# Side-chain swaps in a minibinder against a peptidylprolyl isomerase

The starting design is a 66-residue minibinder with three helices, modelled against a eukaryotic peptidylprolyl isomerase. Every structure and binding effect described here comes from computation, and none has been measured.

Target sequence: MAAKFTKTVLEAGSGPLPQAKQFVTVAADLYLAEGNVGIWSTHKPSGFLFPANKPNPFTYQAGVGSVVPGWEEGVASMQVGEKARLQIPWQYAYGASGNPGFKIPPKADLIFEITVLSVK

Starting design: GEEREREIEARVPQIAFMYVGFGPFSERDKRELRREMRRILRDESLSNEEAQERISRAFLRIRARQ

Co-folded model of the target and the binder:
Amino acid sequence: MAAKFTKTVLEAGSGPLPQAKQFVTVAADLYLAEGNVGIWSTHKPSGFLFPANKPNPFTYQAGVGSVVPGWEEGVASMQVGEKARLQIPWQYAYGASGNPGFKIPPKADLIFEITVLSVK
Amino acid sequence: GEEREREIEARVPQIAFMYVGFGPFSERDKRELRREMRRILRDESLSNEEAQERISRAFLRIRARQ
């Protein structure tokens, strides 16, 4: 089985690795690898109605299939405090079907820039 | 108020993206998840982290029926 992700560490962490069933909180940016097309970001608040600079980190339960396989495995390798760029082949992302509702075409490789902020 | 409701409506797609985009949910189940998200986000006693923990549990309950 080929790797589910390729990781480039951008900033080192020092905390623990996330464990299955813990809640992981991340800051993240998601792009389609082809064309570097931005899809989703926790850094871009909707916030012209409120102070615009308040981030909306994403919290999910690790190890229970909440996110695509490449994301799950990639974050499992990251310490709290670590920022990394994950390249995820489409087979471990949204697959041959993609997700048209979220503008992810069939067979789209993904790039996630993720910071693991905390686990609990 | 009205500003709070607009914030909630903006946050639902950001949170739902990762959940609703994974796995085959019926349109009914997608609507149910979004409804649960709004209910949870309206609870002003919850922190952002606590709200998302509850949303994660709602997602898992709905997915378990698939």
């Amino acid at each position: 089985m080929a790797a589910k992700f390729t990781k480039t560490v951008l900033e080192a962490g020092s905390g623990p690795l996330p464990q299955a069933k813990q809640f992981v909180t991340v800051a993240a940016d998601l792009y389609l690898a082809e064309g570097n097309v931005g899809i989703w970001s926790t850094h871009k608040p909707s916030g012209f109605l409120f102070p615009a600079n308040k981030p909306n980190p994403f919290t999910y339960q690790a190890g229970v299939g909440s996110v695509v396989p490449g994301w799950e495995e990639g974050v499992a390798s990251m310490q709290v405090g670590e920022k990394a760029r994950l390249q995820i082949p489409w087979q471990y992302a949204y697959g041959a079907s993609g997700n048209p509702g979220f503008k992810i075409p069939p067979k789209a490789d993904l790039i996630f820039e993720i910071t693991v902020l905390s686990v609990k | 108020g009205e500003e709070r409701e607009r914030e909630i409506e903006a946050r639902v797609p950001q949170i739902a993206f990762m959940y609703v985009g994974f796995g085959p949910f019926s349109e009914r189940d997608k609507r149910e998840l979004r409804r649960e998200m709004r209910r949870i986000l309206r609870d002003e006693s919850l922190s952002n982290e606590e709200a998302q923990e509850r949303i994660s549990r709602a997602f898992l309950r709905i997915r378990a029926r698939q």

The binder meets the target with helix 1, the loop after it, and helix 3. From helix 1, F17 rests against target L30, F102 and I104, while M18 sits among the aromatic rings of target W40, F58 and W71. In the loop, Y19 lies against target F58 and S66. Along helix 3, Q52 and R63 hydrogen-bond to the target's backbone, E53 pairs with target K120, and F59 and L60 cover target S66 and V64, respectively.

Each candidate is built from the best design so far, called the working design, and compared with it. Target residues are always labelled as such, and all others belong to the binder.

## I15L and F22W

I15 in helix 1 has no stable contact with the target, and F22 in the loop only grazes target V68 and P69. According to the structural model, swapping both leaves binding about the same, so the working design stays.

L15 remains out of contact. W22 spreads across target G65, S66, V67 and V68 and hydrogen-bonds to the backbone of target S66. A larger contact patch does not necessarily make a better design.

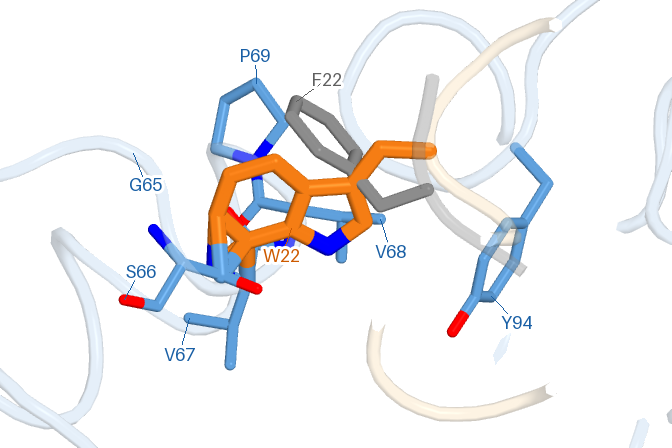
F22W beside target G65, S66, V67, V68, P69 and Y94, with the old side chain in gray, the new one in orange and target residues in blue. Each close-up shows one of several predicted models, with close polar atoms joined by dashes; the text follows the consensus of the predictions, so the two can differ.

## V20M

V20 is a loop residue with no lasting partner on the target. The predicted outcome of placing methionine here is essentially no change in affinity, and the swap is set aside.

The longer side chain finds no partner either. Elsewhere, R4 and I8 settle against target F50, and F22 against target Y94, with no evident net benefit.

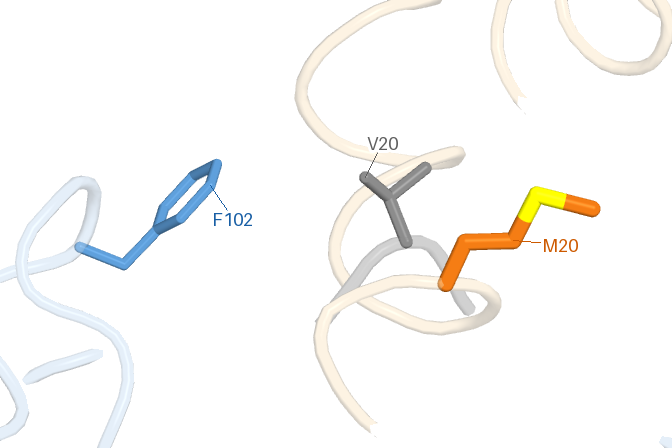
V20M, shown with target F102.

## A10L and E53D

A10 in helix 1 makes no regular contact, whereas E53 in helix 3 lies against target F23 and forms a salt bridge with target K120. With both swaps, the candidate is predicted to rank below the working design as a binder.

The model cannot place this candidate reliably. Aspartate keeps the charge but is one carbon shorter, so it may reach the lysine poorly, although A10L could also be responsible.

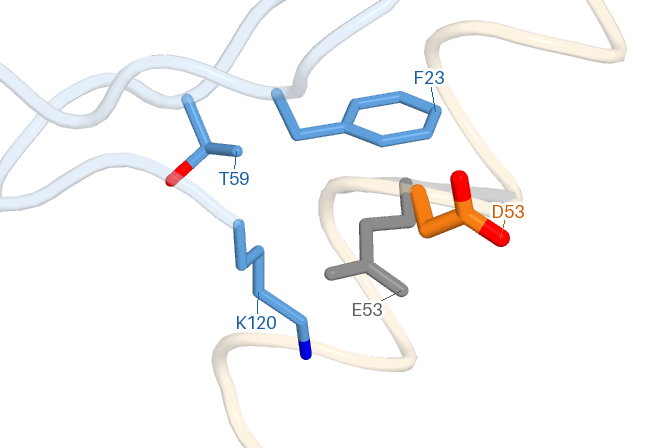
E53D with target F23, T59 and K120, the variant laid onto the earlier design's pose.

## P13A

P13 sits in helix 1 without consistently touching the target. With alanine in its place, the modelled candidate appears to outbind the working design, and P13A is carried forward.

A13 only brushes target F102, but E7 gains a salt bridge to target K54, and Q14 a hydrogen bond to the backbone of target P51. Proline restricts the backbone and lacks the amide hydrogen used in helical bonding, so alanine may let this helix settle more favorably.

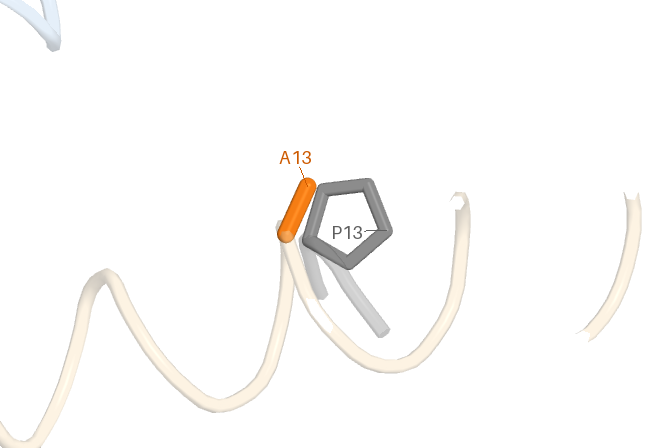
P13A, with no target residue close enough to be drawn.

## E49K and F59G

Both swaps fall in helix 3, where E49 now forms a salt bridge with target K120 and F59 leans on target S66. This variant, modelled in complex with the target, is seemingly a weaker binder.

K49 trades the salt bridge for contact with target T25 and a hydrogen bond to target S118, and R57 meets target F23. G59 loses touch with the target. The charge reversal, the missing ring and glycine's tendency to loosen helices are all plausible costs that this candidate cannot separate.

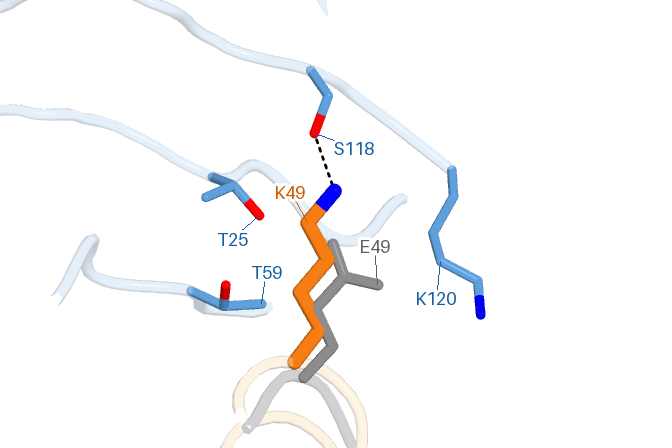
E49K among target T25, T59, S118 and K120.

## R11V

R11 in helix 1 makes only glancing contact with target N56. With R11V, the computed complex seems more loosely bound, so arginine stays.

V11 rests on target F50, while E7 leaves target K54 for target G47 and F48. Q14 loses its hydrogen bonds to target W40 and P51. Valine branches close to the backbone and suits helices poorly, so it may change how helix 1 lies.

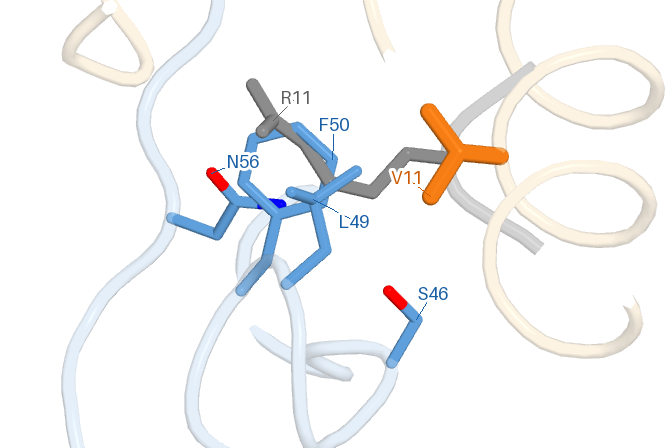
R11V near target S46, L49, F50 and N56.

## Q52N

Q52 in helix 3 hydrogen-bonds to the backbone of target P57 and T59 and presses against target F58 and T59. According to the structural model, shortening it to asparagine decreases binding.

N52 keeps the bond to target P57 and still touches target T59, but loses the bond to the latter and the contact with target F58. The amide group is unchanged, which suggests that glutamine's extra reach matters.

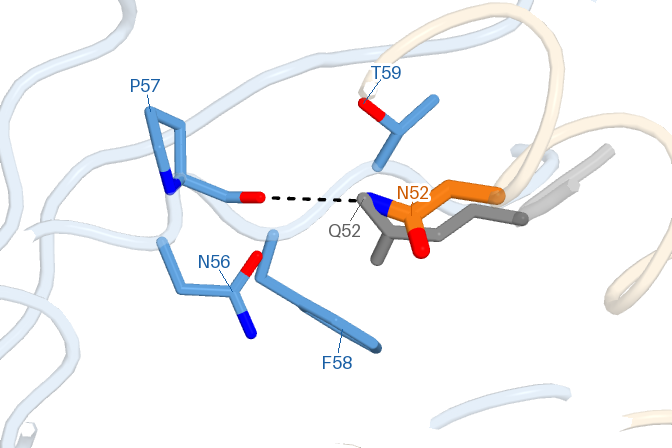
Q52N beside target N56, P57, F58 and T59.

## L60D

L60 in helix 3 makes a nonpolar contact with target V64. For the swap to aspartate, the predicted outcome is a large loss of affinity.

No dependable binding arrangement emerges. A likely reason is that a carboxylate would have to shed water to sit against valine, which offers neither a charge nor a side-chain hydrogen bond in return.

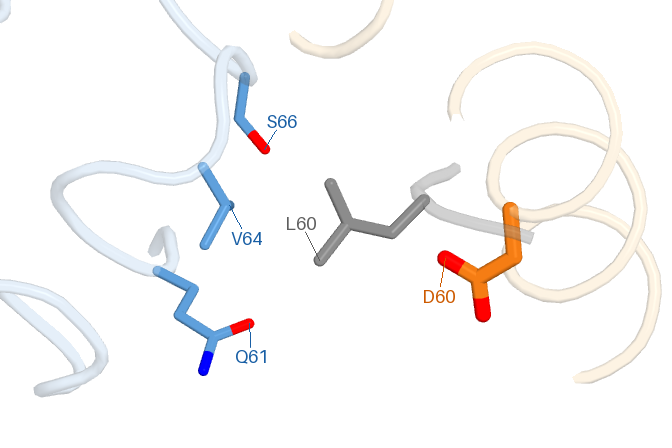
L60D with target Q61, V64 and S66.

## Y19P

Y19, just past helix 1, lies against target F58 and S66. With proline there, the candidate is expected to rank far below the working design as a binder.

Its position on the target is uncertain, so no new contacts can be read. Proline removes the aromatic ring and constrains the backbone, and either change could spoil the fit of the loop.

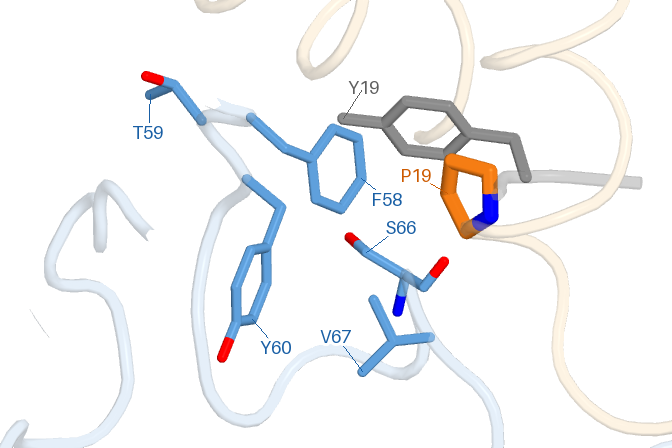
Y19P with target F58, T59, Y60, S66 and V67.

## F22R and F59L

In the working design, F22 in the loop covers target S66, V67 and V68, and F59 meets target S66 from helix 3. With both replaced, the modelled candidate appears to underperform by a wide margin.

R22 hydrogen-bonds to the backbone of target G65 and lies along target V67, V68 and Y94, while L59 scarcely reaches target S66. N48 and R57 gain contacts, and Q14 loses its hydrogen bonds. Placing a charge against largely nonpolar side chains may be costly, but so may losing the ring at position 59.

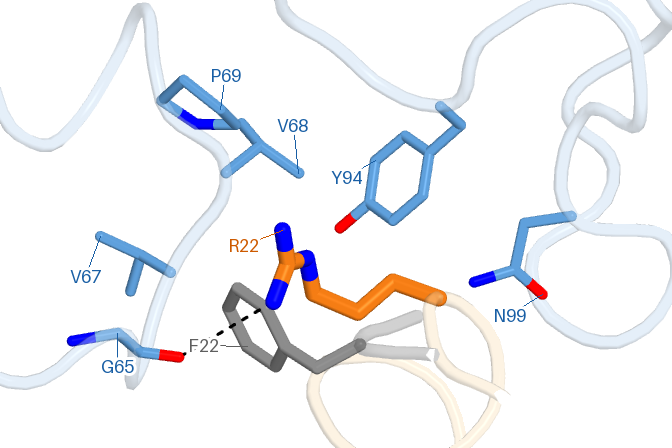
F22R with target G65, V67, V68, P69, Y94 and N99, the old binder laid onto the new pose.

## Q52L

This swap puts a nonpolar side chain of similar size where Q52 bonds to the backbone of target P57 and T59. Modelled with the target, the variant is seemingly a weaker binder.

L52 still touches target F58 and T59, but its side chain cannot form hydrogen bonds. The binder shifts, bringing V20 against target V67 and breaking polar contacts at E7 and Q14. Together with Q52N, this suggests that the position needs both length and a polar tip.

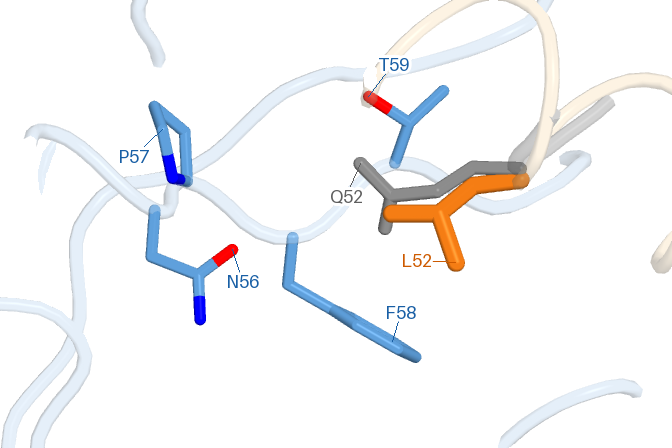
Q52L beside target N56, P57, F58 and T59.

## R63K

R63, near the end of helix 3, hydrogen-bonds to the backbone of target V64 and G65. With lysine instead, the predicted complex seems about as tightly bound, and the working design is unchanged.

K63 only skims those residues, and Q14 loses its bond to target P51. The arginine's hydrogen bonds may contribute little, perhaps because water can readily replace them.

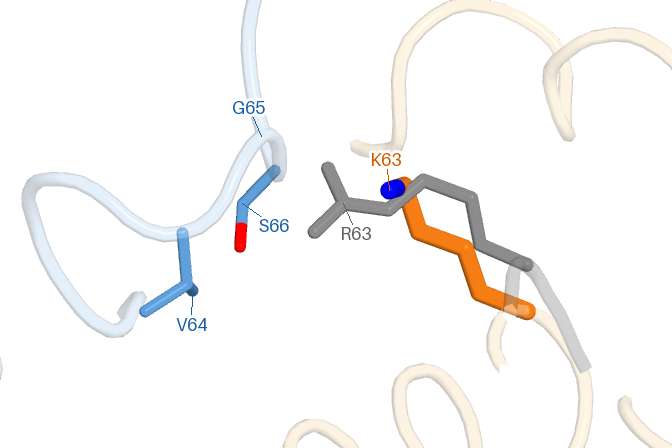
R63K next to target V64, G65 and S66.

## F59I

Here F59, which rests on target S66, is swapped on its own. According to the structural model, isoleucine decreases binding to the target.

I59 holds no stable contact, and Q14 loses its bonds to target W40 and P51. Glycine, leucine and isoleucine have each reduced or removed the contact with target S66, so the ring probably supplies useful reach. Only this candidate isolates the position.

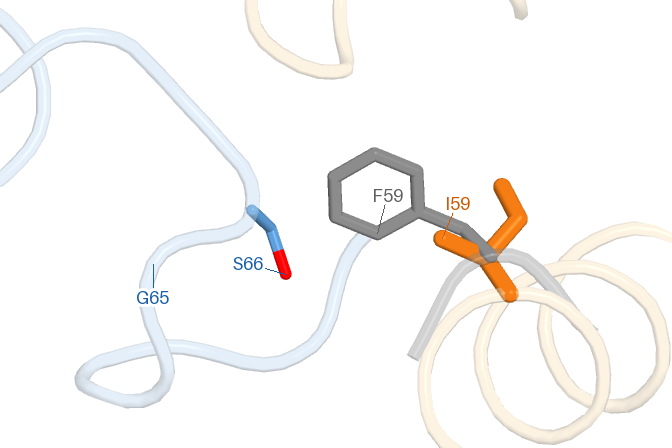
F59I with target G65 and S66.

## R11L and F17L

In helix 1, R11 grazes target N56, while F17 nestles among target L30, I39, W40, Y94, F102 and I104. The predicted outcome of changing both to leucine is a loss of affinity.

L11 has no steady partner, and L17 retains only target F102. E7 and Q14 lose polar contacts, though R57 reaches target F23. An underfilled hydrophobic pocket is a reasonable explanation, but replacing R11 with valine was unfavorable by itself, so F17L cannot take all the blame.

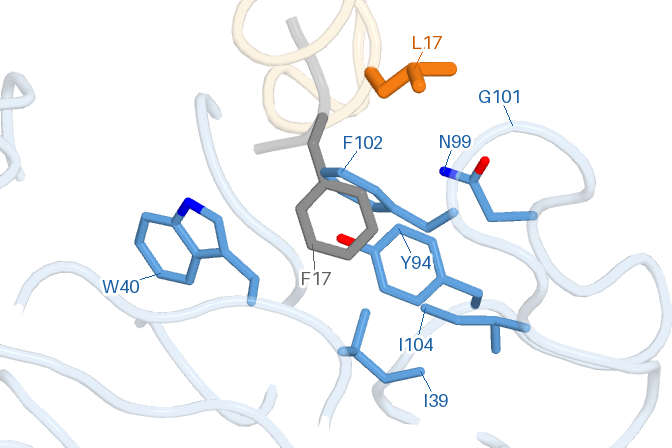
F17L among target I39, W40, Y94, N99, G101, F102 and I104.

## P24A and D29S

Neither P24 in the loop nor D29 in helix 2 keeps up a contact with the target. With both swaps, the candidate is predicted to rank above the working design as a binder, and the pair is carried forward alongside P13A.

The new residues also stay off the target. However, V20 now forms a backbone-to-backbone hydrogen bond with target S66 and lies against target S66 and V67. F22 lets go of target V67, and Q14 loses its bonds to target W40 and P51, which therefore seem dispensable. The loop may have found a better seat, though neither swap can be credited alone.

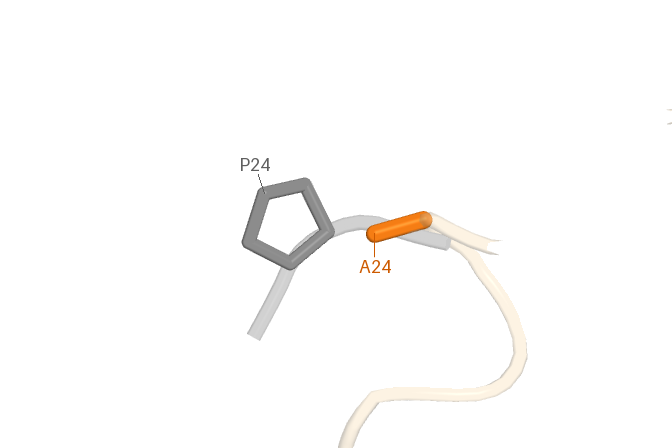
P24A, with no target residue near enough to be shown.

## E7K and Y19S

E7 in helix 1 forms a salt bridge with target K54, and Y19 in the loop rests on target F58. With these swaps in place, the modelled binder appears to fall far short of the working design.

K7 loses contact, as might be expected of a lysine facing another lysine, and S19 merely brushes target S66. Either change could hurt. The similar result with Y19P suggests that losing the tyrosine ring is part of the cost.

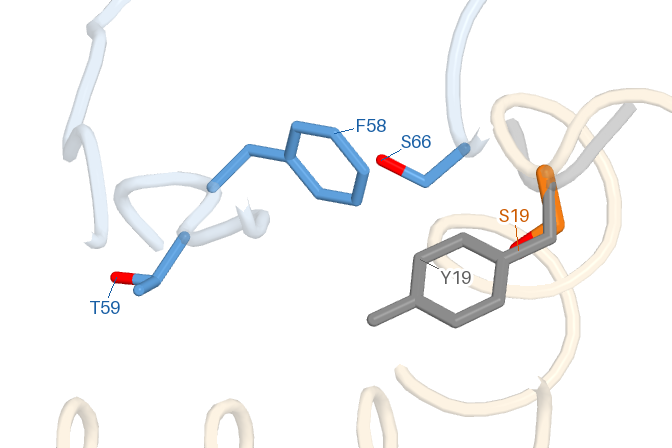
Y19S with target F58, T59 and S66.

## M18L

M18 reaches from helix 1 into a pocket formed by target W40, F58, W71 and F112. The leucine variant, modelled in the complex, is seemingly a stronger binder and becomes the working design.

L18 keeps target W40, F58 and W71 and exchanges target F112 for target F102. Leucine is branched and has fewer rotatable bonds than methionine, so it may fit these rings while giving up less freedom of movement.

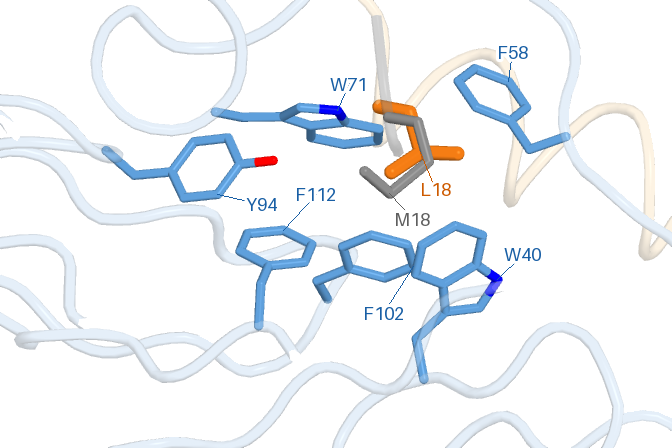
M18L among target W40, F58, W71, Y94, F102 and F112.

## The resulting design

The best design overall carries P13A, M18L, P24A and D29S. It is predicted to bind far better than the starting design, and its interface is modelled with confidence.

Final sequence: GEEREREIEARVAQIAFLYVGFGAFSERSKRELRREMRRILRDESLSNEEAQERISRAFLRIRARQ

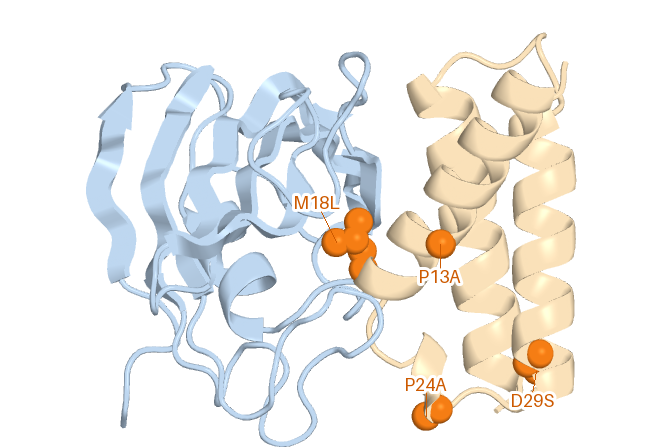
The whole final complex, with the target in pale blue, the binder in pale orange, and the side chains changed by P13A, M18L, P24A and D29S as orange spheres.

## What this target wants from a binder

The predictions favor a hydrophobic center, with leucine at position 18 against target W40, F58, W71 and F102. Aromatic rings appear to suit the flanking positions 17 and 19, although F17 was only changed as part of a pair. In the loop, V20 lies along target S66, V67 and V68 and pairs its backbone with that of target S66.

On helix 3, the models prefer glutamine at 52 to bridge the backbone of target P57 and T59, and a nonpolar side chain at 60 against target V64. Phenylalanine is favored at 59, even though it is not among the final design's steady contacts. Glutamate at 53, facing target K120, is supported less directly, and position 63 accepts lysine as well as arginine.

Positions with little direct contact also deserve attention, since two of the favorable candidates replaced a proline with alanine, once alone and once with D29S. The predictions argue against putting aspartate at 60, proline at 19 or valine at 11, and against shortening Q52 or removing its amide. More tentatively, they discourage a charge at 22 and reversing the acidic residues that face the target's lysines.